Engineer: The target is the flagellar secretion chaperone FliS from Acidobacteriota: MHNKGAQAYLQTHVQSRTPVELVVMLYDGAIRFLGQARDAMASGDLVVKRHALSRGLAIVQELQHMLNMEAGGEVAQRLDGLYTYVLGRCYEANVQRDTKGLEEAIRLLTPLRDAWASVAATPTTPGA

The starting binder is a nanobody: EVQLVESGGGVVQPGGSLRLSCAASGFSIDIHLLYWYRQAAGIERELIASISLGGRTDYVDSVKGRFTISRDNSENTMYLQMNSLRAEDTGLYYCAAGDLFSDDDKPYWGQGTLVTVSS

A model of the two together, with the target as the first chain:
Amino acid sequence: MHNKGAQAYLQTHVQSRTPVELVVMLYDGAIRFLGQARDAMASGDLVVKRHALSRGLAIVQELQHMLNMEAGGEVAQRLDGLYTYVLGRCYEANVQRDTKGLEEAIRLLTPLRDAWASVAATPTTPGA
Amino acid sequence: EVQLVESGGGVVQPGGSLRLSCAASGFSIDIHLLYWYRQAAGIERELIASISLGGRTDYVDSVKGRFTISRDNSENTMYLQMNSLRAEDTGLYYCAAGDLFSDDDKPYWGQGTLVTVSS
């Protein structure tokens, strides 16, 4: 009875995210971890701050690296510059022990996350 | 039931090739950093290759140019192509998956597949 095995395989296989859905998840993850790092930095929890900052920065770097996997052009170049700027602001915030760079990073990423989420959601979103 | 299952190990002569597979079930690998580790007898498990979500790869020097890690998210599987095998490549090969978004640093591990390079 191969149909049940094939359906299970196809369901697992089909559950892979689209490229746009993955980008939205990466943005959400980056914003979440950078927020955790900001809060930990403000409260003096250096262990949590280091872990959260490391995770948030890794996600932004992954977003930057993935630009080469999508079509290039002016949008990719502008996003590359933005990610470079965000990484720099986060490094400065860490060195200076000041949350301003992390707050700015979150402020910059949030409207972009919303824009990507709008692209991922077609005009007719099931269940929405 | 999160599971990683390696396959493709076996006995091969020096200079030969093998392709290892690591099939995931119970989760999608699309959001994971993926790794191959190797453990020779009497030695700690060592990281030998990694691949990011976007396909960026990294290798230890001893395998660069001979081994190629790859991922196929649509098949929920990653691979290790091993060429120009040497006796020192003999060992138990493990795959691992790290969740980039989890607060927990515990990766998923496979059970290992044995590679023996000998005549």
């Amino acid at each position: 009875m191969h149909n049940k095995g094939a359906q299970a395989y196809l369901q697992t296989h089909v559950q892979s995210r689209t490229p746009v859905e993955l980008v939205v998840m990466l943005y959400d993850g980056a914003i979440r971890f950078l927020g955790q790092a900001r809060d930990a930095m403000a409260s003096g929890d250096l262990v949590v701050k280091r872990h959260a900052l490391s995770r948030g920065l890794a996600i932004v770097q992954e977003l930057q690296h993935m630009l080469n996997m999508e079509a290039g052009g002016e949008v990719a170049q502008r996003l590359d510059g933005l990610y470079t700027y965000v990484l720099g602001r986060c490094y400065e915030a860490n060195v200076q022990r000041d949350t301003k760079g992390l707050e700015e990073a979150i402020r910059l990423l949030t409207p972009l996350r919303d824009a990507w989420a709008s692209v991922a959601a077609t005009p007719t979103t099931p269940g929405a | 039931e999160v599971q990683l299952v390696e396959s493709g190990g076996g006995v091969v002569q020096p200079g030969g090739s093998l392709r290892l597979s690591c099939a995931a079930s119970g989760f999608s690998i699309d959001i994971h950093l993926l790794y191959w580790y190797r453990q020779a007898a009497g030695i700690e498990r060592e990281l030998i290759a990694s691949i990011s979500l976007g396909g960026r790869t990294d290798y230890v020097d001893s395998v660069k140019g001979r081994f190629t890690i790859s991922r196929d998210n649509s098949e929920n599987t990653m691979y290790l192509q091993m060429n120009s095998l040497r006796a020192e490549d003999t060992g138990l090969y493990y795959c691992a998956a790290g969740d980039l978004f989890s607060d927990d640093d515990k990766p998923y591990w496979g059970q290992g597949t044995l590679v023996t390079v000998s005549s």

How does it sit on FliS?

Analyst: The structures and effects here are all computed, with each verdict resting on a predicted interface instead of an experiment. Numbering is sequential along each chain, not by an antibody scheme.

In the binder's CDR1, D30 forms a salt bridge with target R17, and I31 lies against target R17 and M25. CDR2 hydrogen-bonds to target E62. In CDR3, L100 and F101 cover a hydrophobic patch made of target M25, L26 and I59, while D103 and D105 pair with target R32 and R55, respectively.

Engineer: With that as the template, what does R56H+D104G do to the binder?

Analyst: R56 rests against target H65, and D104 only grazes target R55. This mutant is less likely to bind, by the model, so the template stays. No reliable pose emerges to show which mutation is responsible.

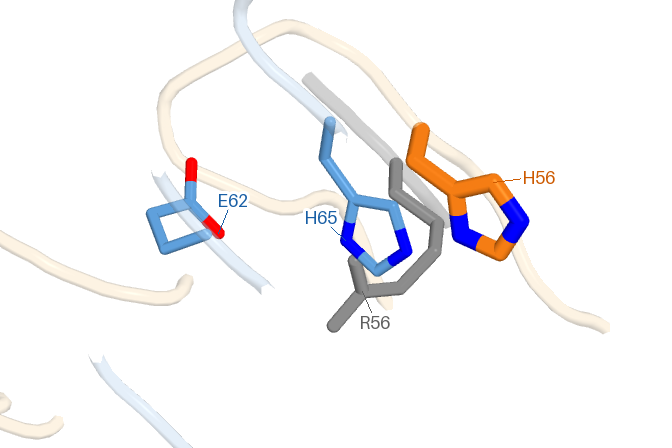
R56H beside target E62 and H65, with the old side chain gray, the new one orange and target residues blue. Only one of the repeated predictions is pictured each time, with dashes for its possible hydrogen bonds; some don't hold up in repeat predictions, and the text doesn't count them.

Engineer: What about S28I+L53Y+G54A?

Analyst: S28 skims target S16 and R17. L53 leans on target E62, to which both L53 and G54 make backbone hydrogen bonds. The combination is predicted to diminish binding sharply and is dropped. The model cannot place it with confidence. Added bulk might crowd CDR2 against the target helix, but the three effects cannot be separated.

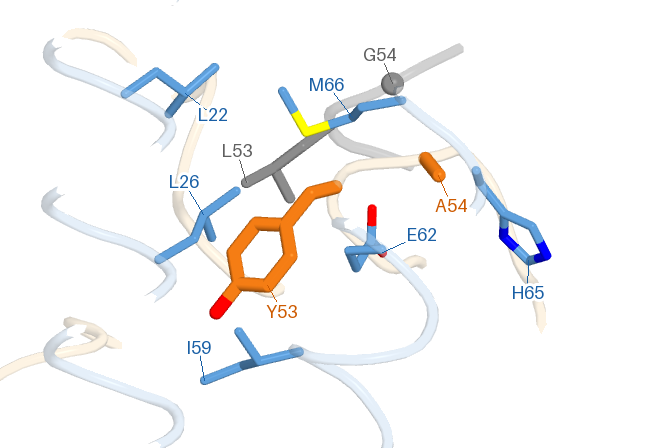
L53Y+G54A among target L22, L26, I59, E62, H65 and M66.

Engineer: And G54N alone?

Analyst: This replaces the glycine whose backbone bonds to target E62. By the model, the mutant is far less likely to bind, and the template stands. Its placement is uncertain, though asparagine may have the wrong shape for this spot.

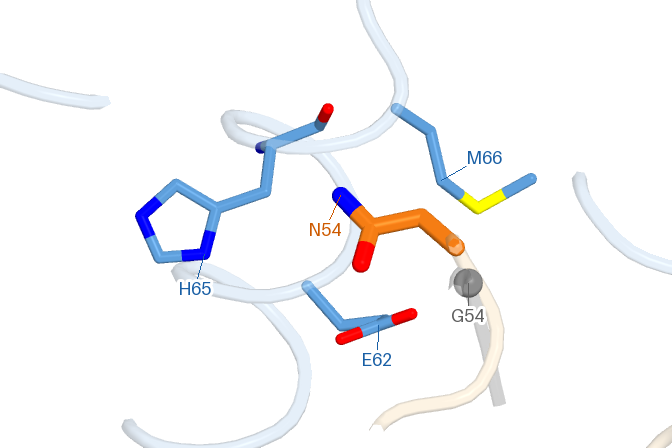
G54N near target E62, H65 and M66.

Engineer: How does G54S fare?

Analyst: Again, the glycine offers just its backbone bond to target E62. Serine is predicted to boost binding, and this mutant becomes the template. S54 hydrogen-bonds to target E62 and H65 through both backbone and side chain, and nestles against H65. Its small hydroxyl seems well placed for these polar neighbours, outweighing binder L53's lost packing against E62.

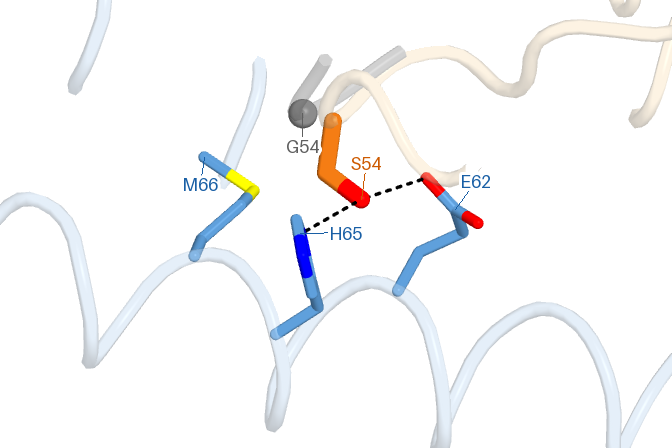
G54S alongside target E62, H65 and M66.

Engineer: What happens with S28A+L53I+G98D?

Analyst: S28 brushes the target loop from V14 to R17, L53 has its backbone bond to target E62, and G98 makes no lasting contact. The model finds this mutant more likely to bind, so all three mutations carry forward. A28 and I53 keep the old contacts, while D98 gains a salt bridge with target R55 and binder L100 loses its backbone bond to that arginine. The new charge pair is a plausible cause, but it is not isolated.

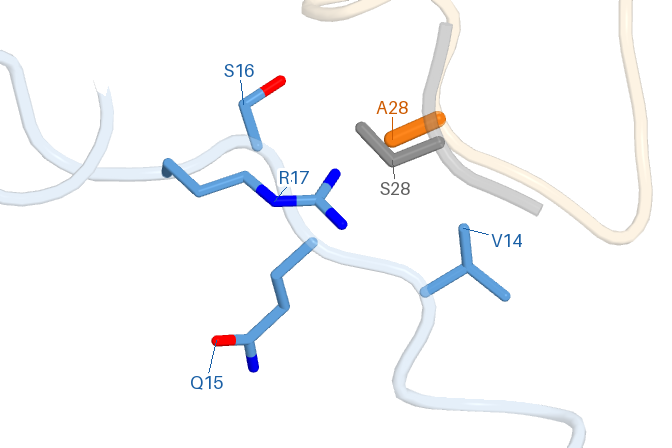
S28A by target V14, Q15, S16 and R17.

Engineer: How about S52A+F101G?

Analyst: S52 hydrogen-bonds to target E62. F101 lies across target M25, L26, G29 and I59, with a backbone bond to R32. Binding is predicted to diminish greatly, and neither mutation is kept. There is no dependable pose. Losing the ring would uncover the hydrophobic patch, though the missing hydroxyl could matter too.

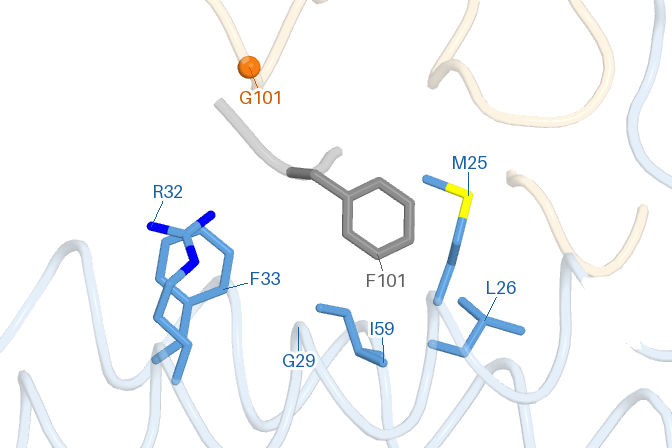
F101G laid onto the template's pose, with target M25, L26, G29 and I59.

Engineer: What does S52W+D103V+D105Y do?

Analyst: S52 bonds to target E62. D103 and D105 form salt bridges with target R32 and R55, and both hydrogen-bond to H51. The mutant is less likely to bind, by the model, and is set aside. W52 spreads over target A58, Q61, E62 and H65, V103 meets target F33, and Y105 lies against target H51 and R55. Other contacts shift too, with binder I31 leaving target M25. The added packing apparently cannot replace polar partners for these charged residues.

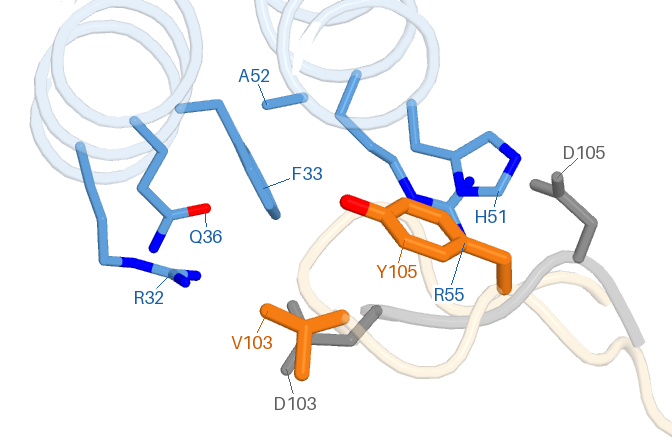
D103V+D105Y with target R32, F33, H51 and R55.

Engineer: And D30S+R56N?

Analyst: D30 sits against target S16 and R17, holding R17 by a salt bridge and a bond to its backbone. In this template, R56 pairs with target E62 as well as touching H65. These mutations are predicted to diminish binding severely, so the template holds. S30 has no stable contact, N56 hardly reaches H65, and binder I31 comes off R17. Removing two salt bridges probably explains it, with each one's share unknown.

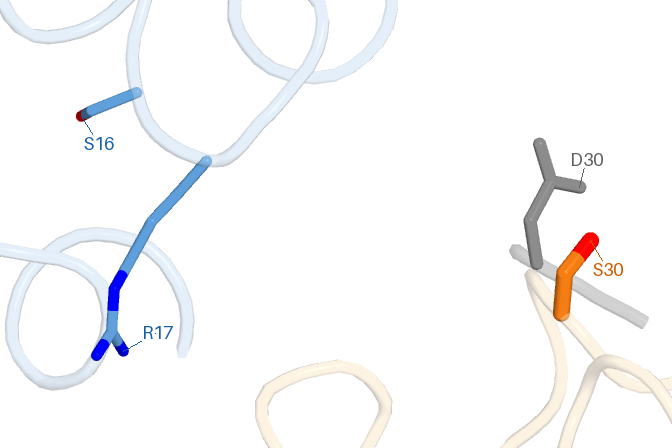
D30S next to target S16 and R17.

Engineer: What comes of L100Q?

Analyst: L100 rests on target I59. Predicted binding is about the same, and leucine stays. Q100 still touches I59 and gains a backbone bond to target R55. However, binder D98 loses its salt bridge, and binder D103 and D104 lose backbone bonds to the target. Glutamine's methylenes may stand in for leucine, though the contacts do not explain why those losses cost so little.

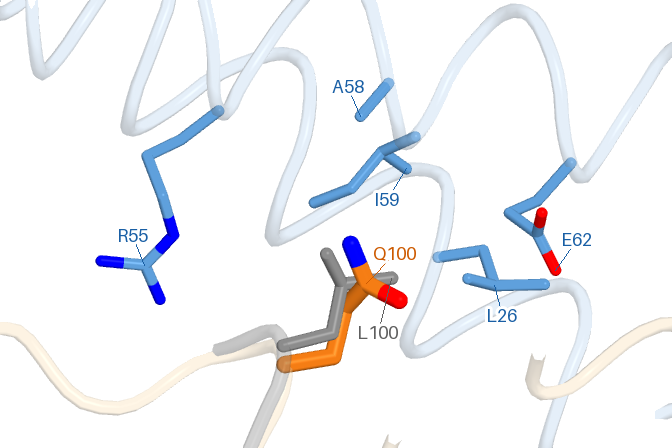
L100Q amid target L26, R55, A58, I59 and E62.

Engineer: What about A28S+S54G?

Analyst: A28 lightly touches the target's V14 to R17 loop, and S54 bonds to target E62 and H65. Restoring both starting residues makes the design less likely to bind, by the model, so neither is adopted. S28 remains peripheral, while G54 keeps only the backbone bond to E62. Given the earlier G54S result, position 54 is the likelier cause.

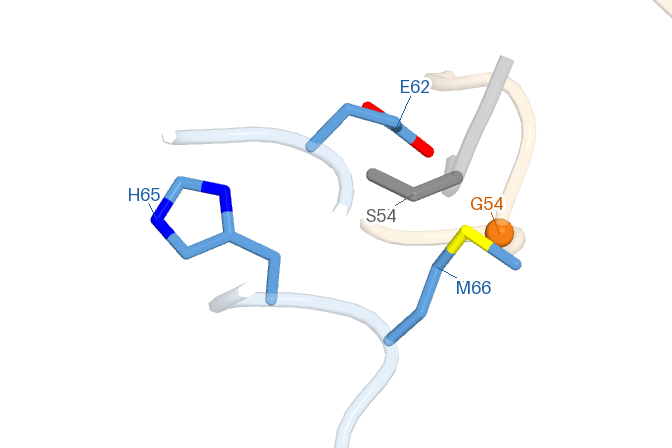
S54G beside target E62, H65 and M66.

Engineer: And S54L?

Analyst: This exchanges the same serine, with its bonds to target E62 and H65. Leucine is predicted to diminish binding, so serine remains. L54 presses against target L26, E62 and M66 and retains the backbone bond to E62, but the other hydrogen bonds vanish. Hydrophobic contact seems worth less here than a well-placed hydroxyl.

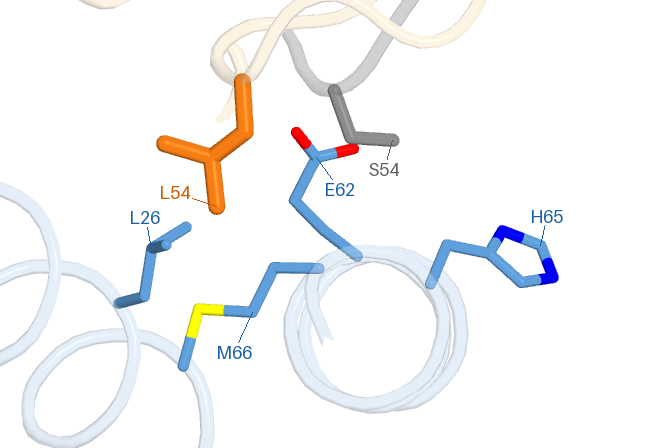
S54L with target L26, E62, H65 and M66.

Engineer: How does S52T+D99N compare?

Analyst: S52 bonds to target E62 through its side chain, and D99 to target R55 through its backbone. The pair is predicted to boost binding and enters the template. Both bonds survive, and T52 also packs against E62. Threonine's extra methyl may tighten the fit while preserving the hydroxyl, although N99 could contribute as well.

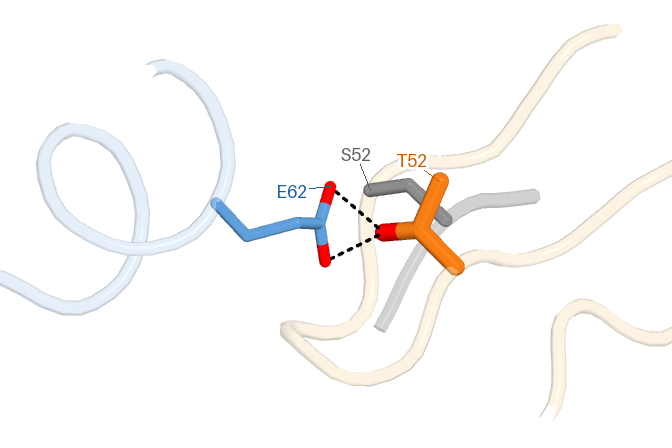
S52T next to target E62.

Engineer: What does L100W do?

Analyst: L100's contact is still target I59. With tryptophan, the design is much less likely to bind, by the model, and leucine is retained. W100 touches target R55, A58, I59 and E62 and makes a backbone bond to R55, while binder S54 loses its backbone bond to target H65. The large ring may disturb CDR2, but the contacts alone do not account for so large a drop.

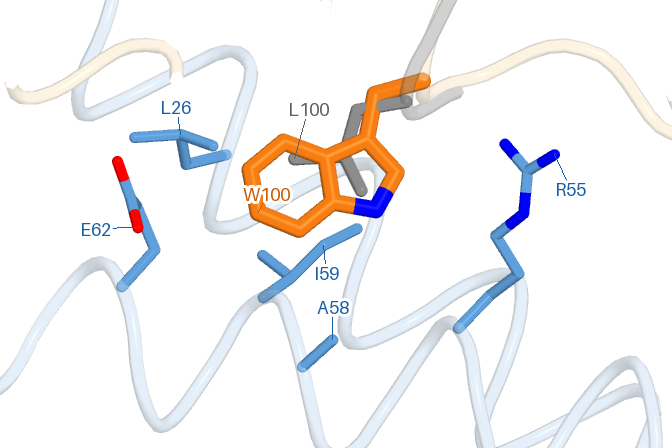
L100W among target L26, R55, A58, I59 and E62.

Engineer: And G55L?

Analyst: Binder G55 only brushes target H65. The mutation leaves predicted binding essentially unchanged and is not carried forward. L55 finds no steady partner, so it may point away from the target. Binder S54 loses its hydrogen bonds to H65, suggesting that those are dispensable in this template.

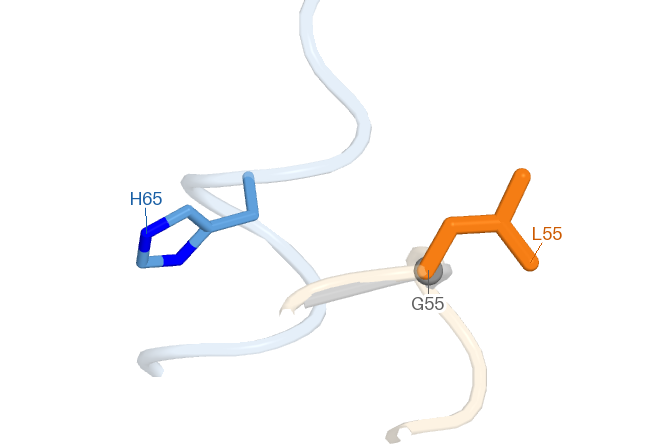
G55L near target H65.

Engineer: What about D30E+I53V+F101N?

Analyst: D30 holds target R17, I53 contacts target L26 and E62, and F101 covers the hydrophobic patch. Together the mutations are predicted to diminish binding steeply, and the template is unchanged. The model gives no trustworthy pose. Polar asparagine would suit that patch poorly, but the longer acid at 30 and shorter side chain at 53 may also matter.

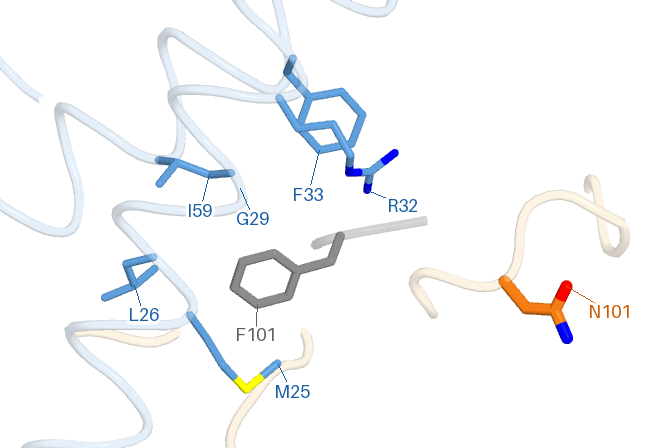
F101N laid onto the template's pose, with target M25, L26, G29 and I59.

Engineer: Which design comes out best overall?

Analyst: The one carrying S28A+S52T+L53I+G54S+G98D+D99N, which by the model is far more likely to bind than the start and has a confidently predicted interface. Its sequence is: EVQLVESGGGVVQPGGSLRLSCAASGFAIDIHLLYWYRQAAGIERELIASITISGRTDYVDSVKGRFTISRDNSENTMYLQMNSLRAEDTGLYYCAADNLFSDDDKPYWGQGTLVTVSS

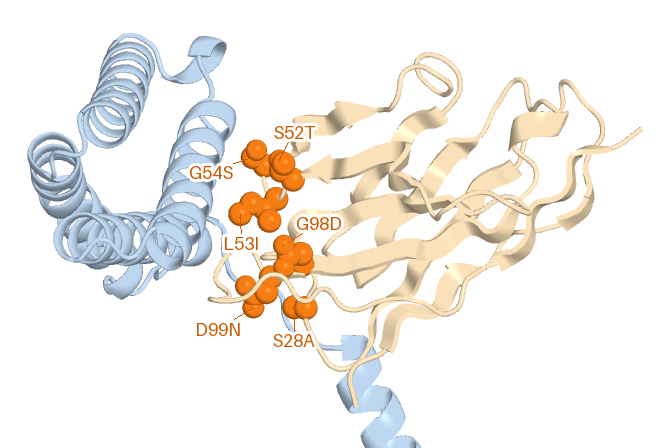
The whole final complex, with the target pale blue, the binder pale orange and side chains that differ from the start as orange spheres.

Engineer: So what does this target want from a binder?

Analyst: The predictions favor a hydrophobic centre flanked by polar and charged partners. Binder F101 covers target M25, L26, G29 and I59, with a medium-sized residue, leucine or glutamine, beside it at 100. Small hydroxyl side chains at binder 52 and 54, along with R56, engage target E62. Serine at 54 is the only gain shown by a single mutation. Acidic binder residues meet the target's arginines: D30 for R17, D103 for R32, and D98 and D105 for R55.

They disfavor asparagine, leucine or glycine at binder 54, and tryptophan at 100. On the less certain evidence of combined mutations, they also argue against removing the F101 ring or trading salt bridges for neutral side chains, even ones that add packing.